The target is the Gnk2-homologous domain of putative cysteine-rich repeat secretory protein 35 from Arabidopsis thaliana.

Target sequence: FKNTFSMHNPNNVSSEPGSFDKMTRDFLYKLVQKASYPTVVEHQSTYYAAGEKKLGKRKLYAMMQCASDILQCKVCLEWCIRELPKCCDGKQGGRILGMSCNLRYELYPF

Starting nanobody, numbered sequentially along the chain: QVQLQESGGGLVQPGGSLRLSCAASGTKFRLPAMGWYRQAPGKERELVASIINPGRTHYAESVEGRFTISRDNVKNTLYLQMNSLKPEDTAMYYCRDRFRESWGQGTQVTVSS

Backbone model:
């Protein structure tokens, strides 16, 4: 898999960034299960999931998807999650745009 | 990367209708979060309508009941049906892939008698 673009939200998590990062990755791994199970829409397989998780007073919002022709969507999305520490630990949002899969999370709806 | 191209703008009289289209190309991904924005001269770009799968929509108060956002997932095409147009709807209209934060080039809508 090849990372073509990554970007972090410039805002830092103000308290317990390690706990936030762990909760974020745990949530993203659960979302992979939903995204990697294809749904058929208009005769095409779709690999997509979005979700939200309450984190105290804030909500974590995430989306992830795989290309329609992907061979191993779950493997690709798990790779995206493992790419997050390289760009995005301690940040309120992050984006990994791979050639065959991508994900994004933020503390606001997008 | 994804490329977005708007079309369907033009000059129309008050009370008229237009249908805007936004064609997406250069991607093998479905585009789950899309929106129409507009920018009138001297004003900031504002959200007009948005659509998120599986079909959740949102409209600016100024256009609710008059405009309808829709899409064709097979063609990767976003639509904005604009009815009962008013002079204050005059603006450059843009479509946007909200996930990737990419924009089209815009199509001009002018509502005047």
């Amino acid at each position: 898999f090849k990372n073509t673009f990554s970007m972090h939200n410039p805002n830092n998590v103000s308290s317990e960034p390690g706990s936030f990062d762990k909760m974020t990755r745990d949530f993203l791994y659960k979302l992979v299960q939903k995204a990697s199970y294809p749904t058929v829409v208009e005769h095409q397989s779709t690999y997509y999931a979005a979700g939200e998780k309450k984190l105290g007073k804030r909500k974590l919002y995430a989306m992830m998807q795989c290309a329609s022709d992907i061979l191993q969507c779950k493997v690709c999305l798990e790779w995206c999650i493992r790419e997050l520490p390289k760009c995005c630990d301690g940040k309120q949002g992050g984006r990994i745009l791979g050639m065959s899969c991508n994900l994004r999370y933020e503390l606001y709806p997008f | 990367q994804v490329q977005l191209q708007e079309s369907g703008g033009g000059l129309v009289q008050p009370g008229g209708s237009l249908r805007l289209s936004c064609a997406a190309s250069g991607t093998k991904f479905r585009l789950p979060a899309m929106g129409w924005y507009r920018q009138a001269p001297g004003k900031e770009r504002e959200l007009v309508a948005s659509i998120i799968n599986p079909g959740r929509t949102h409209y600016a108060e100024s256009v609710e009941g008059r405009f309808t956002i829709s899409r064709d997932n097979v063609k990767n095409t976003l639509y904005l049906q604009m009815n009962s147009l008013k002079p204050e709807d005059t603006a450059m209209y843009y479509c946007r892939d909200r996930f990737r934060e990419s924009w089209g080039q815009g199509t001009q809508v002018t509502v005047s008698s």

Nothing here has been measured: all structures and effects on binding are computed predictions.

The first variant carries A33L in the binder's CDR1, where Ala33 only grazes the target's Met63. The complex is predicted to be tighter than that of the starting design. Leu33 lies against both Met63 and Phe110 of the target, probably covering hydrophobic surface that alanine is too short to reach. This variant becomes the template, the best design so far and the basis for further edits.

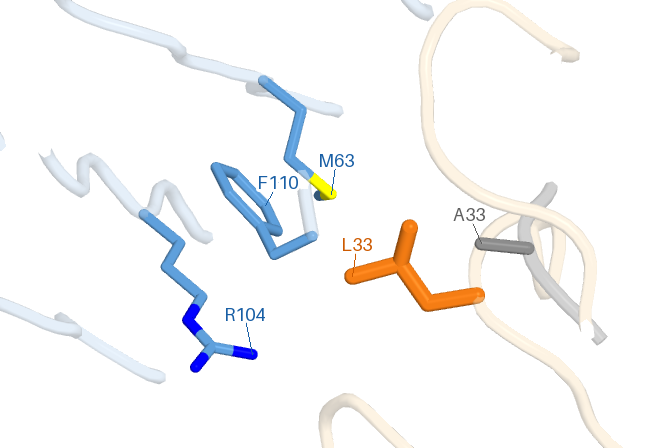
A33L beside target Met63, Arg104 and Phe110, with the old side chain gray, the new one orange and target residues blue. Throughout, dashed lines are the polar contacts of just the one model drawn; a bond that most other predictions lack is treated as absent in the text.

In N53F+R98E, CDR2's Asn53 hydrogen-bonds to target Tyr48 and the Phe110 backbone, while CDR3's Arg98 brushes target Arg95, Arg104 and Phe110. Predicted affinity comes out behind the template's, and both edits are dropped. Phe53 spreads over the target around Ala50, Tyr61 and Met63 but forfeits the Tyr48 bond, and Glu98 finds no lasting partner. Either edit could be responsible.

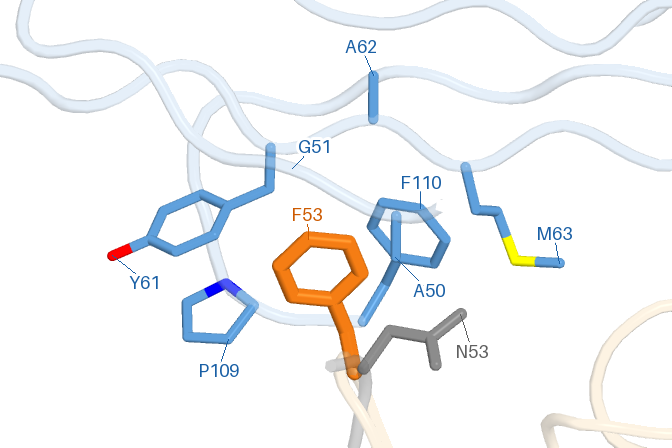
N53F near target Ala50, Tyr61, Met63 and Phe110.

P32I replaces a CDR1 proline that rests on target Tyr48 and Met63. The edit leaves a weaker predicted binder, and the template stands. Ile32 keeps only Tyr48, and binder Asn53 loses its backbone bond to target Phe110. Proline's rigid ring may help shape the loop in this template.

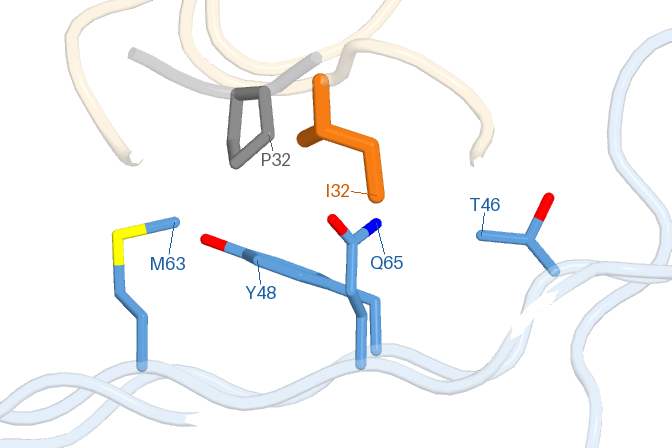
P32I with target Thr46, Tyr48, Met63 and Gln65.

R56A shortens a CDR2 arginine that skims target Glu52 and Pro109. The variant is modelled to bind about as tightly as the template, which is retained. Ala56 makes no persistent contact, so the arginine's loose approach to an acidic residue apparently contributes little.

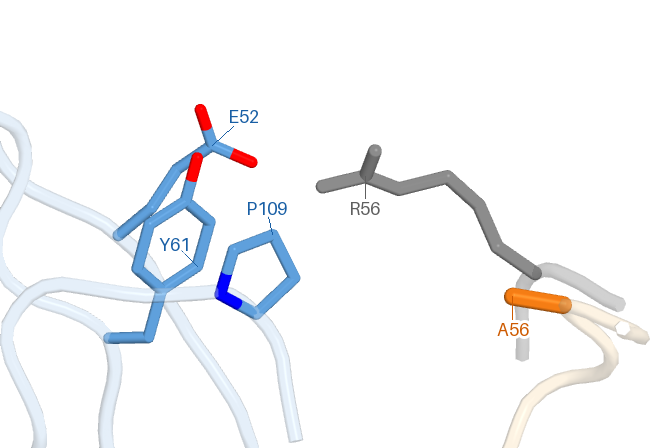
R56A near target Glu52, Tyr61 and Pro109.

F29K+R98Y changes the lightly engaged Arg98 together with CDR1's Phe29, which nestles against target Gln65 to Ala67 and Met99 to Cys101. Computed affinity falls far behind the template's, and the pair is discarded. No reliable binding arrangement emerges. Burying a charged lysine in place of the ring is plausibly costly, but the two edits cannot be separated here.

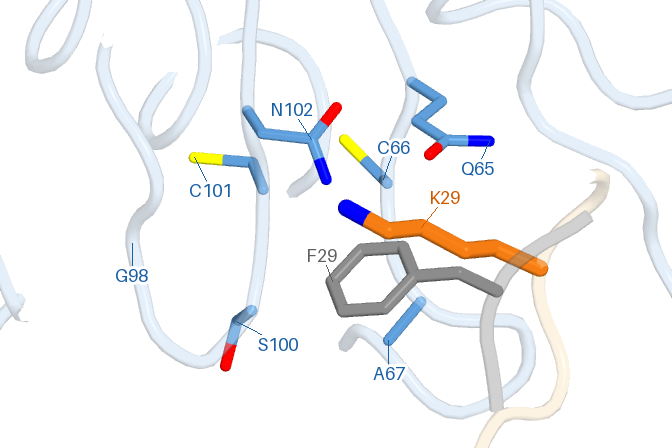
F29K laid onto the template's pose, near target Gln65, Ala67, Ser100 and Cys101.

R98V alters binder Arg98 alone, with its faint contacts to target Arg95, Arg104 and Phe110. It leaves a much weaker predicted binder, with no dependable pose, and is not kept. Such slight contacts do not explain the loss. Arg98 may instead support the conformation of CDR3, which would also fit the glutamate and tyrosine variants.

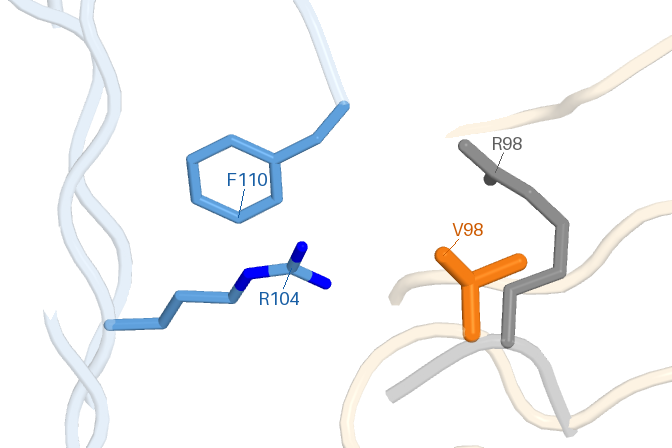
R98V beside target Arg104 and Phe110.

P32F puts an aromatic ring where the binder's proline meets target Tyr48 and Met63. The complex is predicted to be looser than the template's, so proline stays. Like isoleucine, Phe32 touches Tyr48 but not Met63, while binder Arg30 leaves Tyr48 and hydrogen-bonds to target Gln44 and Thr46. The extra bulk seems to rearrange the loop's contacts without improving the fit.

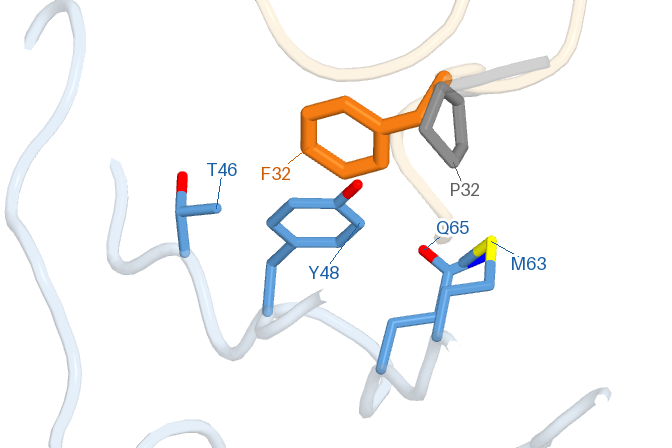
P32F with target Thr46, Tyr48, Met63 and Gln65.

R100I replaces a CDR3 arginine in glancing contact with target Gln65, Leu97 and Asn102. Its predicted affinity comes out far behind, and the template is unchanged. Ile100 does lean on Leu97 and makes a backbone hydrogen bond to target Arg95, but binder Arg30 loses target Tyr48 and binder Asn53 loses its Phe110 backbone bond. The local gain may come at the price of a shifted interface.

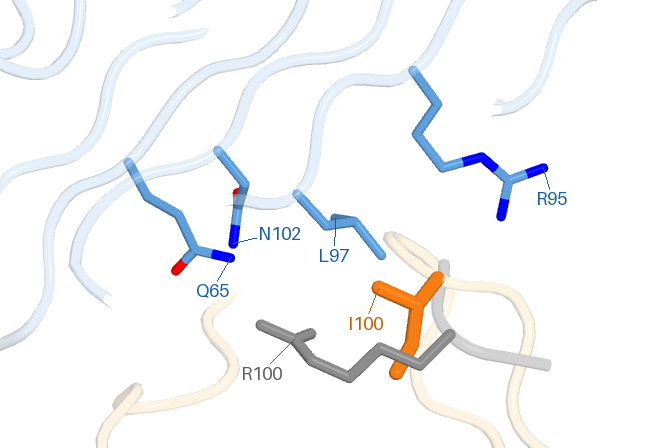
R100I among target Gln65, Arg95, Leu97 and Asn102.

P32N brings a small polar amide to the binder position facing target Tyr48 and Met63. It leaves a far weaker binder in the prediction and is set aside. The complex cannot be modelled with confidence. Asparagine offers neither proline's rigidity nor a nonpolar surface, which may be why it fares worse than isoleucine or phenylalanine.

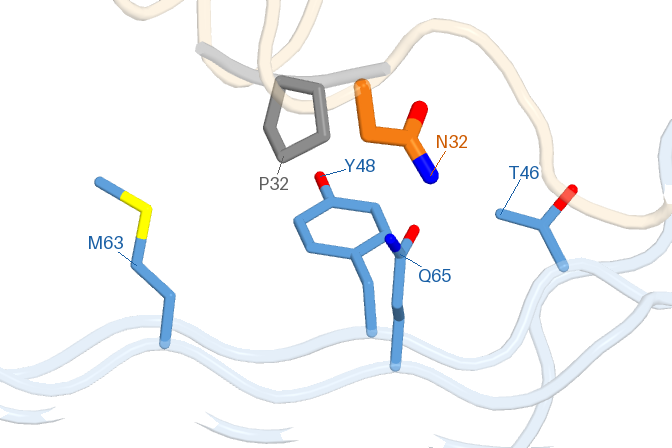
P32N with target Thr46, Tyr48, Met63 and Gln65.

K28Y replaces a CDR1 lysine that forms a salt bridge with target Asp69 and backbone hydrogen bonds with target Ser68. The variant is expected to bind far less tightly than the template, so lysine remains. No convincing pose is found. Tyrosine cannot pair charges with the aspartate, and its bulk may also disturb the backbone bonds.

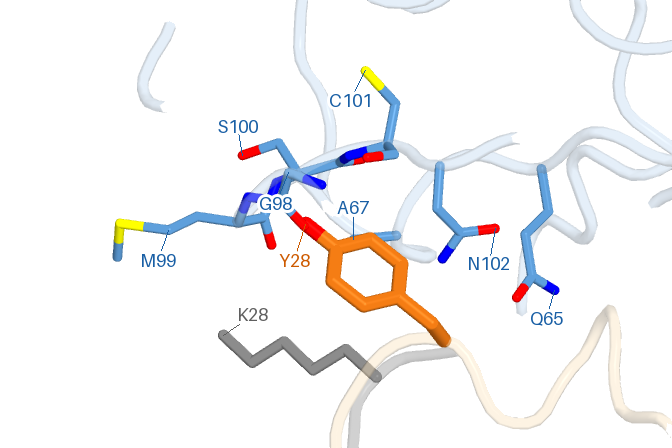
K28Y laid onto the template's pose, near target Gln65, Ala67, Met99 and Ser100.

I52R changes a CDR2 isoleucine lying against target Pro109 and Phe110. Predicted affinity comes out ahead, and the variant becomes the template. Arg52 keeps only the Phe110 contact, while binder Lys28 gains one with target Ala67. Arginine's long, flat-ended side chain can suit an aromatic ring, although the contacts alone do not account for the gain.

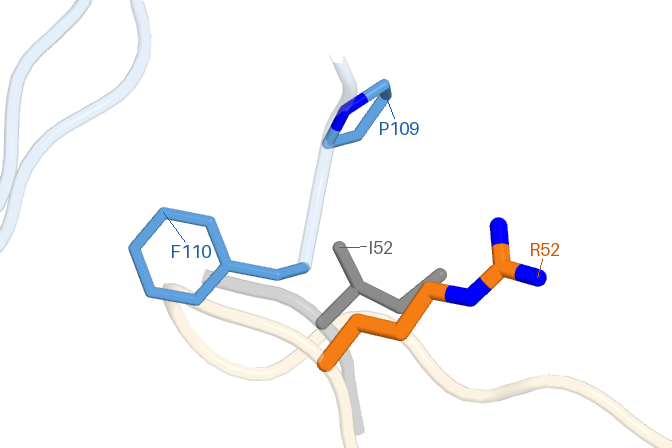
I52R beside target Pro109 and Phe110.

P32I+F99I edits the proline on target Tyr48 and Met63 along with CDR3's Phe99, which contacts target Met63, Arg95, Leu97, Asn102 and Arg104. The pair leaves a stronger predicted binder, and both edits enter the template. Ile32 touches only Tyr48 and Ile99 only Met63. Binder Leu33 leaves Met63, but binder Arg30 settles on target Thr46, and binder Asn53 gains target Ala50 and a further bond to the Phe110 backbone.

A smaller residue at 99 may let the other loops seat better. P32I alone was unfavorable on the earlier template, but F99I is never tested alone, so the credit belongs to the combination.

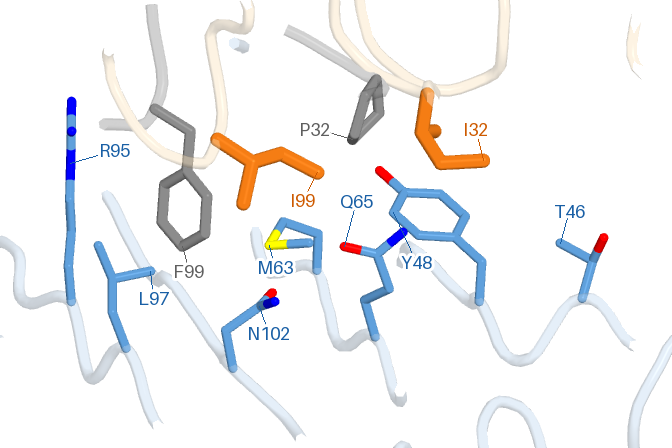
P32I+F99I with target Tyr48, Met63, Arg95, Leu97 and Asn102.

F29Y+R30N alters neighbors in CDR1: Phe29, in its niche around target Cys66 and Cys101, and Arg30, which touches target Thr46 and hydrogen-bonds to Gln44 and Gln65. The modelled complex is far weaker than the template's, and neither edit is kept. Tyr29 adds hydrogen bonds to the target backbone at Gly98, Ser100 and Cys101, and Asn30 bonds to target Ser45 and Thr46. However, the Gln44 bond disappears, binder Leu33 leaves target Phe110, and binder Asn53 loses its Tyr48 bond. The new bonds may not repay the cost of burying polar groups and displacing other contacts.

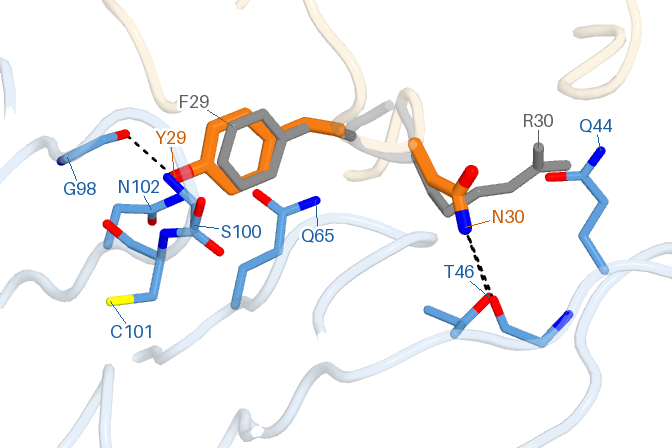
F29Y+R30N near target Gln44, Ser45, Thr46, Gly98, Ser100 and Cys101.

F29H+R52E changes the same binder phenylalanine and the arginine that rests on target Phe110. Computed affinity comes out far behind, and the template holds. No trustworthy pose results. Histidine is a more polar filling for the niche, and glutamate reverses the charge beside an aromatic ring, so either could be at fault.

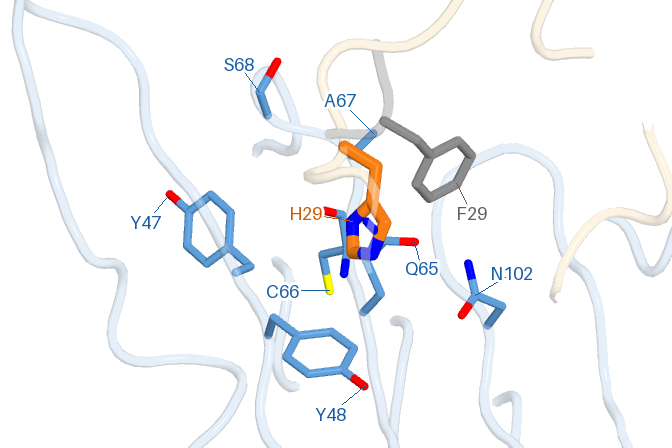
F29H laid onto the template's pose, near target Tyr48, Gln65, Cys66 and Ala67.

L33K substitutes a charged side chain for the binder leucine on target Phe110. It leaves a much weaker predicted binder and is not adopted. Lys33 hydrogen-bonds to the Phe110 backbone instead of covering the residue, and binder Asn53 loses its backbone pairing there and its Tyr48 bond. Together with A33L, this suggests that the position needs nonpolar bulk.

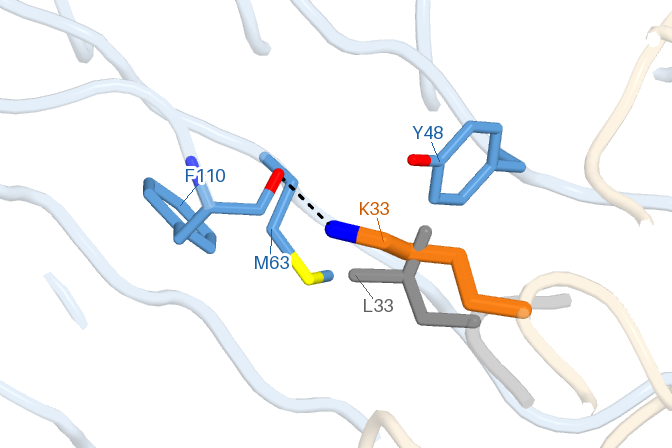
L33K with target Tyr48, Met63 and Phe110.

F29Y+I32F enlarges binder Phe29, in the niche by target Cys66 and Cys101, and binder Ile32, on target Tyr48. The variant is predicted to bind less tightly than the template and is dropped. Tyr29 again bonds to the target backbone and Phe32 reaches target Thr46, but binder Ile99 loses target Met63. The larger residues may crowd the interface, though their separate effects are unknown.

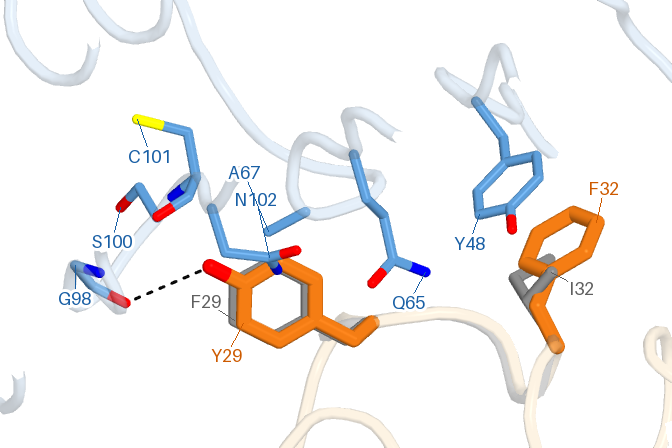
F29Y+I32F near target Tyr48, Gln65, Gly98 and Cys101.

The best design overall carries P32I+A33L+I52R+F99I. It is predicted to bind far better than the starting nanobody, with a confidently modelled interface.

Final sequence: QVQLQESGGGLVQPGGSLRLSCAASGTKFRLILMGWYRQAPGKERELVASIRNPGRTHYAESVEGRFTISRDNVKNTLYLQMNSLKPEDTAMYYCRDRIRESWGQGTQVTVSS

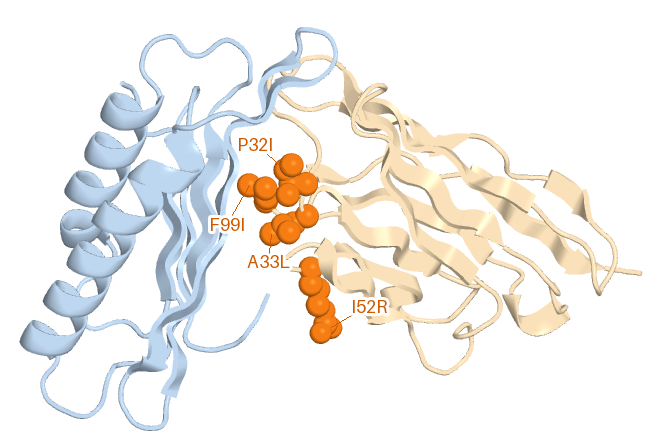
The final complex, with the target pale blue, the binder pale orange and side chains that differ from the start as orange spheres.

The predictions favor a binder that grips the target's strands and adjoining loops largely through CDR1. That means Lys28 beside target Ser68 and Asp69, Phe29 in the niche around target Cys66 and Cys101, and Arg30 reaching target Gln44, Thr46 and Gln65. The hydrophobic patch of target Tyr48, Met63 and Phe110 suits aliphatic side chains: leucine at binder position 33, and isoleucine at 32 when paired with isoleucine at 99. In CDR2, Arg52 lies on target Phe110 and Asn53 hydrogen-bonds to Tyr48 and the Phe110 backbone. CDR3's Arg98 and Arg100 are worth keeping despite their modest contacts, whereas position 56 tolerates alanine.

The predictions disfavor tyrosine at binder position 28, asparagine or phenylalanine at 32, and lysine at 33. Every variant with a more polar residue at 29 also falls behind, although each carries a second edit. Added contacts at one position are no guarantee of better predicted binding, particularly when contacts in the other loops give way.